Engineer: The target is a HicB-like antitoxin domain-containing protein from Megalodesulfovibrio gigas, possibly just one domain of it: MELTIEFDREDDGRWIAEVPELPGVLVYGVTREEAEDRATALAFRVLAEQIEGGAIHSRQTKTVCFA

The starting binder is a 126-residue nanobody: QVQLQESGGGLVMTGGSLRLSCAVSGRTDRINTSAWFRQAPGKEREFVSGMELLFGRTYSADSVKDRFTISRDKTKNTVYLQMNSLKPEDTAVYYCAARRAFAEDDPRDAKAYDYWGQGTQVTVSS

Where does it sit?

Analyst: Across a target helix and strand. Every structure and outcome here is computed, with no experimental confirmation. Numbering is sequential along each chain, and residues are the binder's unless I assign them to the target.

In the CDR2 loop, Leu54 rests on target Gly24, Leu42 and Val46, and Phe55 on target Leu42, Arg45, Val46 and Glu49. In CDR3, Arg100 and Ala101 touch target Leu26, Phe102 hydrogen-bonds to it backbone to backbone, and Glu104 forms a salt bridge with target Arg45. Arg30 in CDR1 pairs with target Glu18.

Engineer: What does Phe55Gly + Phe102Ile do in the first round?

Analyst: It is predicted to weaken binding greatly, so the starting design stays. No reliable pose emerges. Glycine removes the ring lying on the helix, and isoleucine replaces the ring against target Leu42. Either loss could be responsible.

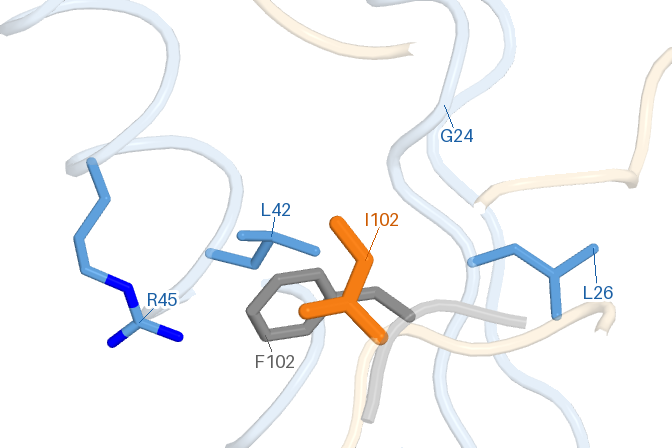
Phe102Ile near target Gly24, Leu26, Leu42 and Arg45, with the old side chain gray, the new one orange and target residues blue. These views use one predicted model apiece and draw its polar contacts as dashes; the text goes by what most predictions agree on, which may be fewer bonds.

Engineer: And Leu54Ile + Phe55Tyr + Asp114Tyr?

Analyst: That design is less likely to bind, by the model, and its placement is uncertain. Both helix-contacting side chains change shape, while Asp114, which grazes target Tyr28, becomes bulky. Their effects cannot be separated.

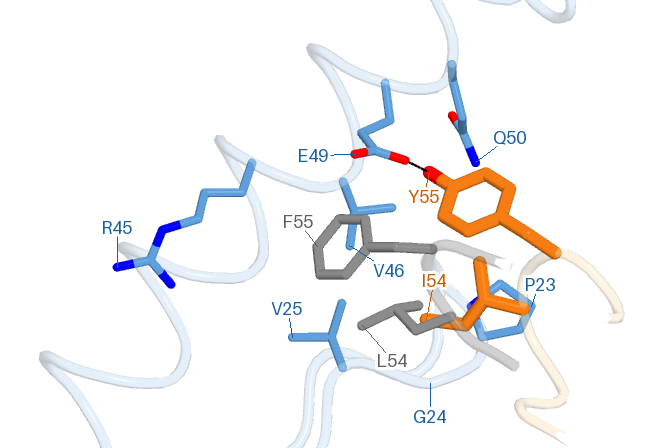
Leu54Ile + Phe55Tyr near target Gly24, Arg45, Val46 and Glu49.

Engineer: What about Leu53Phe + Ala110Glu?

Analyst: The modelled interface improves, making this the best design so far. Neither position holds a steady contact with the target before or after, so the contacts do not explain the gain.

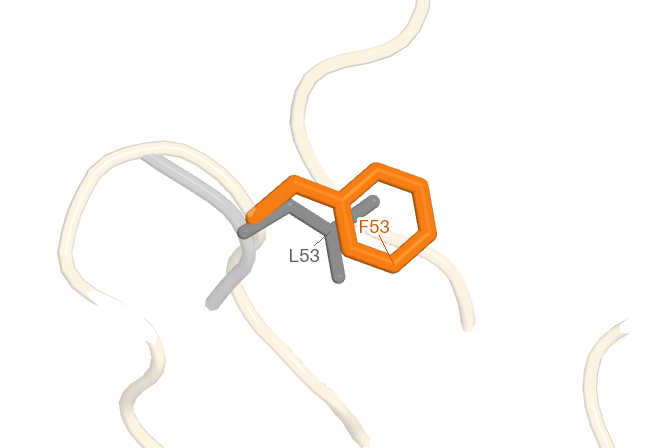
Leu53Phe, with no target residue close enough to draw.

Engineer: How does Leu54Arg + Phe102Leu fare on that design?

Analyst: Predicted binding falls sharply, and the pair is dropped. Leu54 and Phe102 both lean on target Leu42, whereas the variant has no dependable pose. Burying arginine's charge on that nonpolar patch is plausibly costly, though losing the ring may matter too.

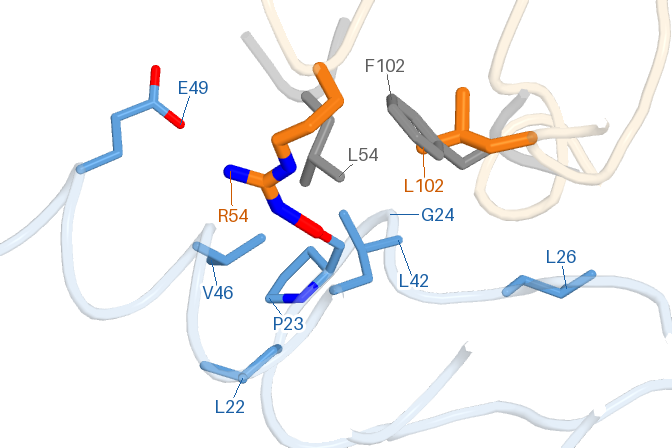
Leu54Arg + Phe102Leu near target Gly24, Leu26, Leu42 and Val46.

Engineer: What comes of Arg99Ser + Ala103Leu?

Analyst: This pair is predicted to strengthen binding and is carried forward. Neither old residue steadily touches the target, but Leu103 now lies against target Tyr28 and Ser99 brushes it. Leucine probably offers that ring more nonpolar surface.

Elsewhere, Asn32 meets target Gly24, Lys111's backbone hydrogen-bonds to target Arg14, and Asp114 hydrogen-bonds to target Tyr28. Arg30 loses its salt bridge, and Phe55 leaves target Val46.

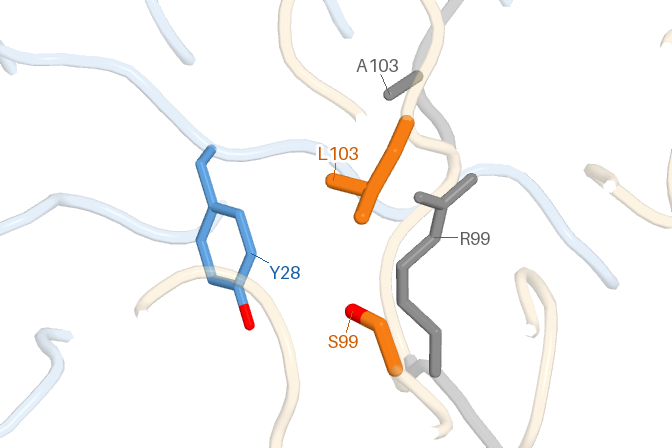
Arg99Ser + Ala103Leu beside target Tyr28.

Engineer: And Leu54Tyr + Arg100Leu + Glu104Gln?

Analyst: The modelled interface deteriorates severely, leaving no trustworthy pose. In the best design so far, Arg100 pairs with target Glu10 and Glu104 with target Arg45. Neutral replacements cannot keep those salt bridges, and tyrosine may be too large for Leu54's place.

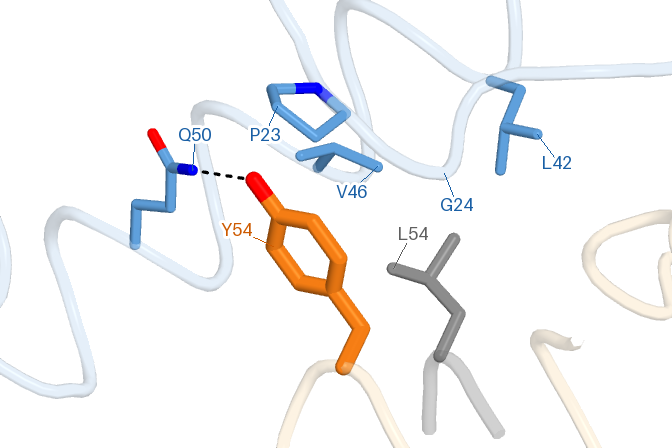
Leu54Tyr near target Pro23, Gly24, Leu42 and Val46.

Engineer: What happens with Arg100Tyr + Glu104Lys + Asp109Pro?

Analyst: Binding becomes far less likely, by the model, which cannot place the variant reliably. The same salt bridges lose their binder charges, and lysine would probably repel target Arg45. Asp109 has no regular partner on the target, although proline could constrain the loop.

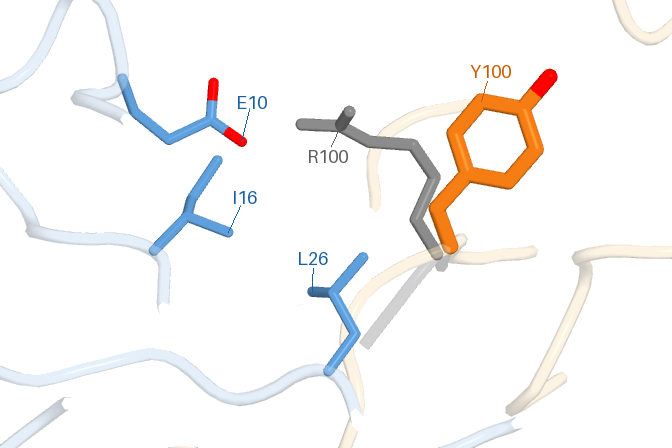
Arg100Tyr, laid onto the earlier design's pose, near target Glu10, Ile16 and Leu26.

Engineer: How about Phe55Leu + Asp109Asn?

Analyst: Binding is expected to weaken, so neither is kept. Phenylalanine presses against target Leu42, Arg45 and Glu49, while leucine only skims them. Position 109 stays out of contact, which suggests that the broad ring matters for covering the helix.

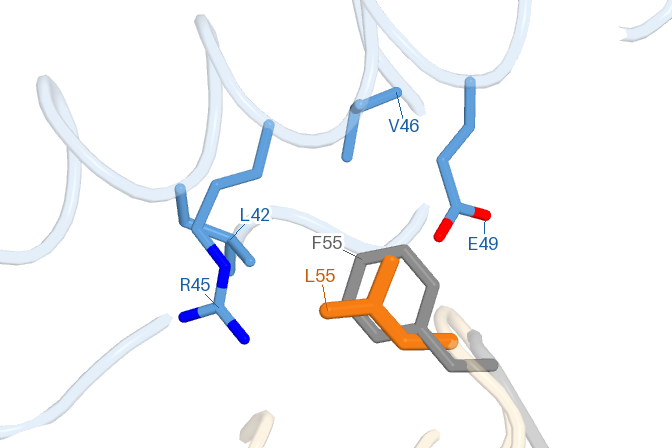
Phe55Leu near target Leu42, Arg45, Val46 and Glu49.

Engineer: And the round with Ser34Ala + Phe102Val?

Analyst: The modelled interface deteriorates. Val102 keeps the backbone bond to target Leu26 and the contact with target Leu42, Ala101 gains target Val27, and position 34 remains uninvolved. These contacts leave the decline unexplained.

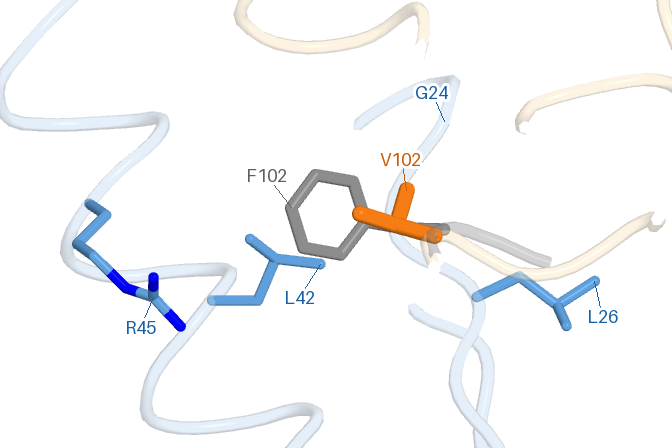
Phe102Val near target Gly24, Leu26, Leu42 and Arg45.

Engineer: What does Phe55His + Leu103Asn + Asp105Glu give?

Analyst: Much weaker predicted binding, with no settled pose. Polar side chains replace Phe55 on the helix and Leu103 on target Tyr28, plausibly spoiling the packing. Glutamate keeps the charge that pairs Asp105 with target Arg38, but changes its reach.

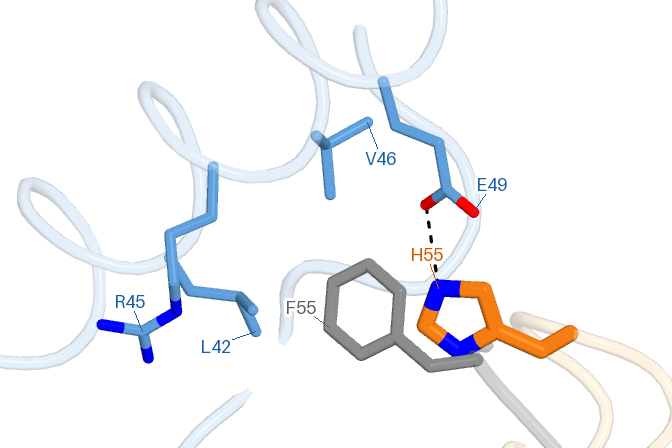
Phe55His near target Leu42, Arg45, Val46 and Glu49.

Engineer: And Phe102Val + Leu103Phe?

Analyst: By the model, this variant is much less likely to bind. Val102 retains the old contacts, Phe103 still meets target Tyr28, and Phe55 regains target Val46. The contacts offer no clear cause, and keeping the same neighbours need not mean fitting them equally well.

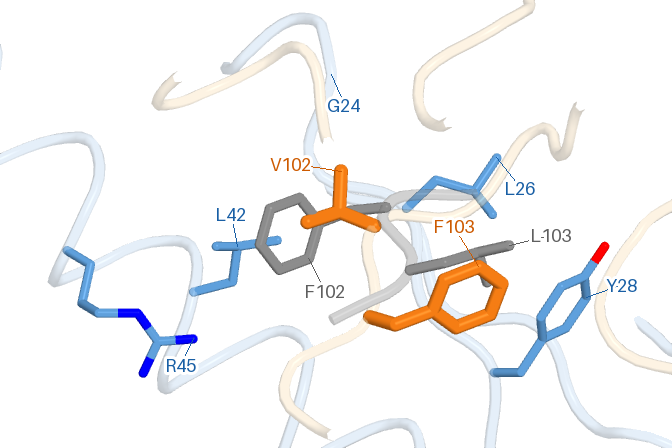
Phe102Val + Leu103Phe near target Leu26, Tyr28 and Leu42.

Engineer: What about Leu54Val + Ala112Leu?

Analyst: The design is more likely to bind, by the model, and becomes the best design so far. Val54 keeps target Gly24 but gives up target Leu42 and Val46. Where Ala112 only grazes target Arg14 and Tyr28, leucine settles against the tyrosine. That added packing may outweigh the loss, or valine may simply fit better.

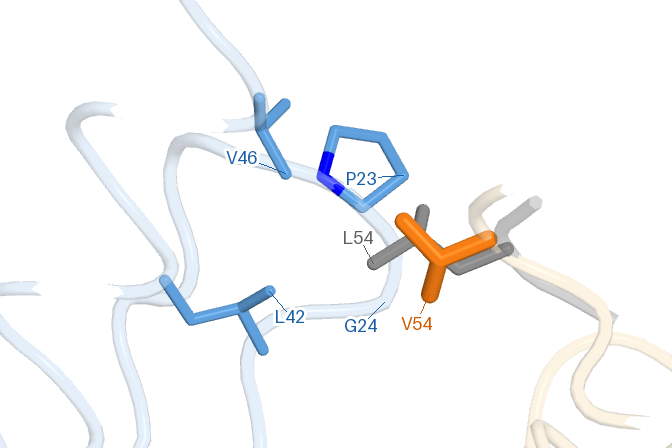
Leu54Val near target Pro23, Gly24, Leu42 and Val46.

Engineer: How does Arg100Ile + Leu112Phe compare?

Analyst: It is predicted to weaken binding substantially and is set aside. There is no reliable pose to inspect. Isoleucine cannot replace arginine's salt bridge to target Glu10, and phenylalanine may fit poorly where Leu112 meets target Tyr28.

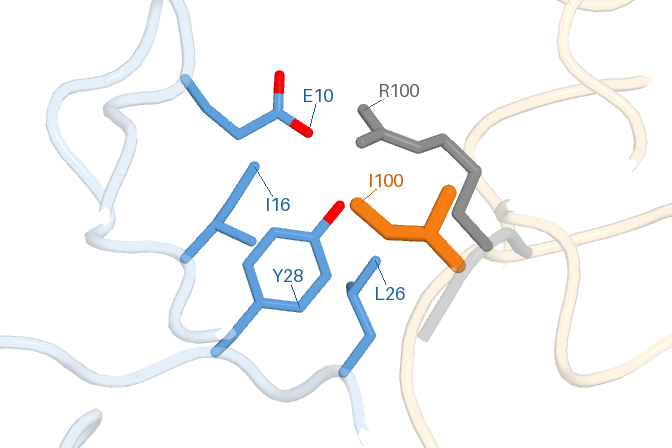
Arg100Ile near target Glu10, Ile16, Leu26 and Tyr28.

Engineer: And Ile31Val + Arg57Asn + Pro107Ile?

Analyst: Here the modelled interface improves, and all three are carried forward. Arg57 sits close to target Arg45, so neutral asparagine plausibly relieves repulsion without making a contact itself. Positions 31 and 107 have no lasting target contacts either way, but may contribute indirectly. The salt bridge to target Arg38 also passes from Asp105 to Asp106.

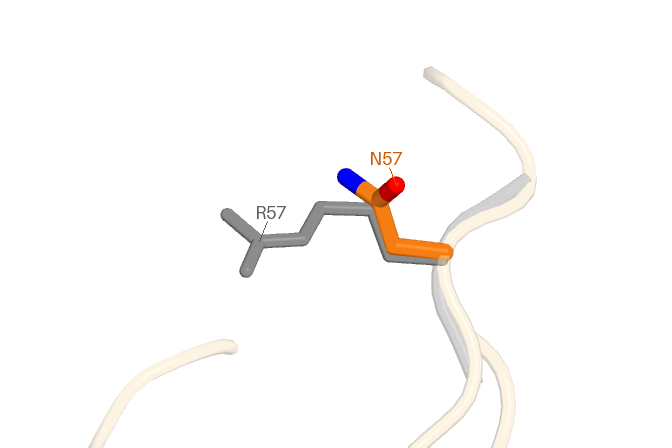
Arg57Asn, with no target residue close enough to draw.

Engineer: What follows from Ala101Glu + Glu104Gln + Leu112Phe?

Analyst: A large loss in predicted binding. Glu101 leaves target Leu26 but gains a salt bridge to target Arg38 and a hydrogen bond to target Tyr28's backbone. Meanwhile, Asp106 loses its own bridge, Gln104 holds target Arg45 only by a hydrogen bond, and Phe112 comes away from target Arg14 and Tyr28. Asp114 also loses its bond to that tyrosine. The new contacts apparently cannot repay these losses.

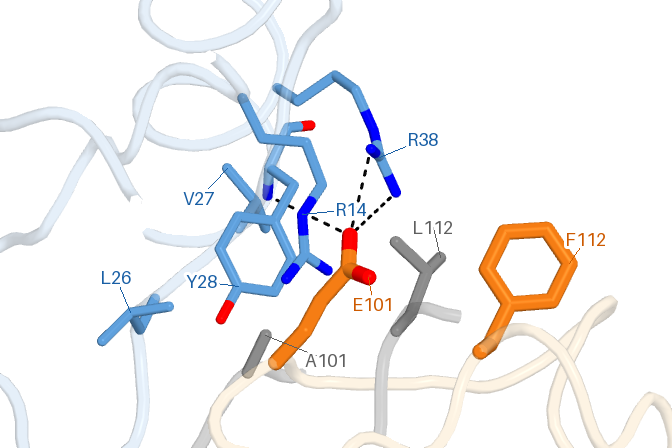
Ala101Glu + Leu112Phe near target Arg14, Leu26, Tyr28 and Arg38.

Engineer: And Phe55Arg + Glu104Gln?

Analyst: The modelled interface deteriorates markedly. Arg55 forms a salt bridge with target Glu49, but abandons target Leu42 and Val46 and puts positive charge beside target Arg45. Gln104 no longer holds that arginine, so the repulsion probably goes uncompensated.

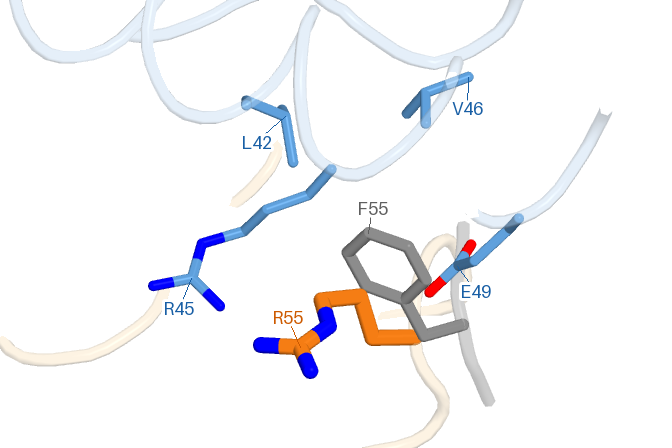
Phe55Arg near target Leu42, Arg45, Val46 and Glu49.

Engineer: What does Ala101Tyr + Asp114Glu do?

Analyst: It makes binding less likely, by the model. Tyr101 keeps alanine's strand contacts, reaches target Ile16 and hydrogen-bonds to target Glu10. Glu114, however, loses aspartate's salt bridge to target Arg14 and hydrogen bond to target Tyr28. Asp106 trades target Arg38 for that tyrosine, and Arg30 regains target Glu18. The lost polar contacts may be worth more than the additions.

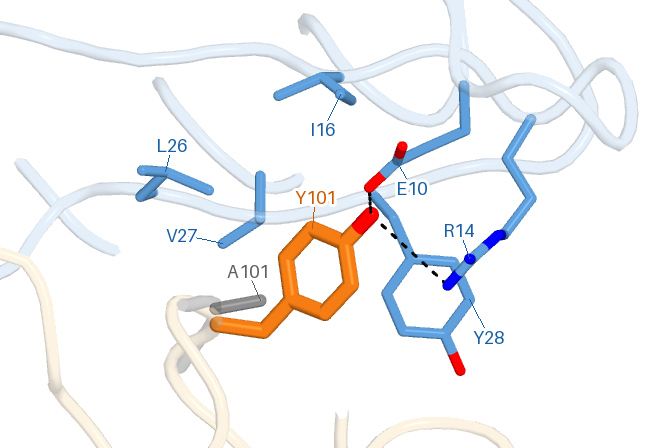
Ala101Tyr near target Glu10, Ile16, Leu26, Val27 and Tyr28.

Engineer: How about Phe55His + Leu103Phe?

Analyst: Expected binding drops steeply, and the pose becomes uncertain. Leu103 by now only brushes target Tyr28, whereas Phe55 spans the helix. The smaller, more polar histidine is therefore a reasonable suspect, though Leu103Phe also featured in an earlier large decline.

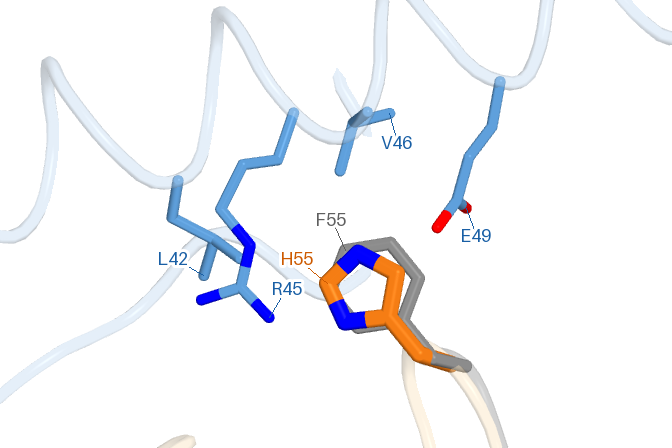
Phe55His beside target Leu42, Arg45, Val46 and Glu49.

Engineer: And Phe102Val + Leu112Met?

Analyst: That pair is predicted to weaken binding greatly and is not kept. Val102 again preserves the old contacts, while Met112 only skims target Arg14 and Tyr28, where leucine rests firmly. Looser packing there may add to any cost of removing the ring.

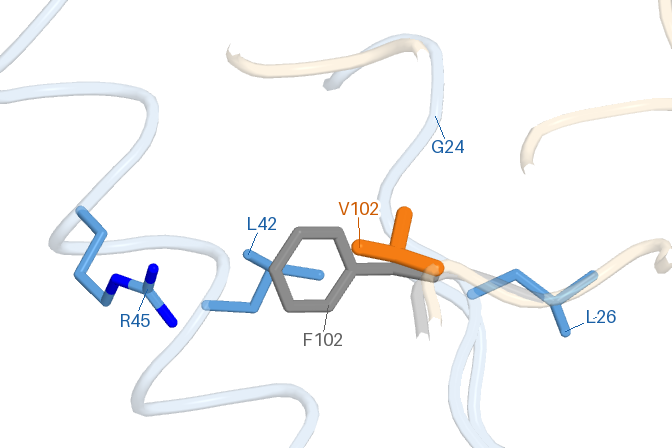
Phe102Val beside target Gly24, Leu26, Leu42 and Arg45.

Engineer: Which design comes out best overall?

Analyst: The one from round fourteen, which the model finds far more likely to bind than the start: QVQLQESGGGLVMTGGSLRLSCAVSGRTDRVNTSAWFRQAPGKEREFVSGMEFVFGNTYSADSVKDRFTISRDKTKNTVYLQMNSLKPEDTAVYYCAASRAFLEDDIRDEKLYDYWGQGTQVTVSS

It carries Ile31Val + Leu53Phe + Leu54Val + Arg57Asn + Arg99Ser + Ala103Leu + Pro107Ile + Ala110Glu + Ala112Leu, and its interface is confidently predicted.

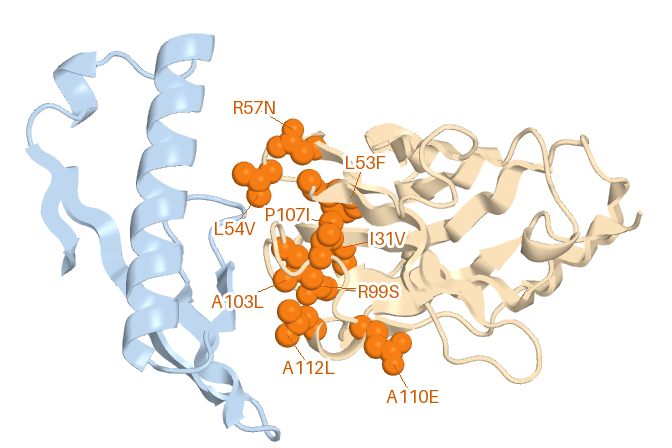
The final complex, with the target pale blue, the binder pale orange and side chains that differ from the start as orange spheres.

Engineer: So what does this target want from a binder?

Analyst: Substitutions always come in groups here, so preferences at single positions are inferences. The predictions favor phenylalanine at 55 across the target helix, and at 102 against target Leu42, with its backbone bonded to target Leu26. They favor aliphatic residues around those rings: Val54 by target Gly24, Ala101 along the strand, and Leu103 and Leu112 by target Tyr28.

They also favor matched charges: Arg100 with target Glu10, Glu104 with target Arg45, Asp106 with target Arg38, and Asp114 with target Arg14. They disfavor replacing either phenylalanine, neutralizing 100 or 104, putting phenylalanine or methionine at 112, and placing positive charge near target Arg45.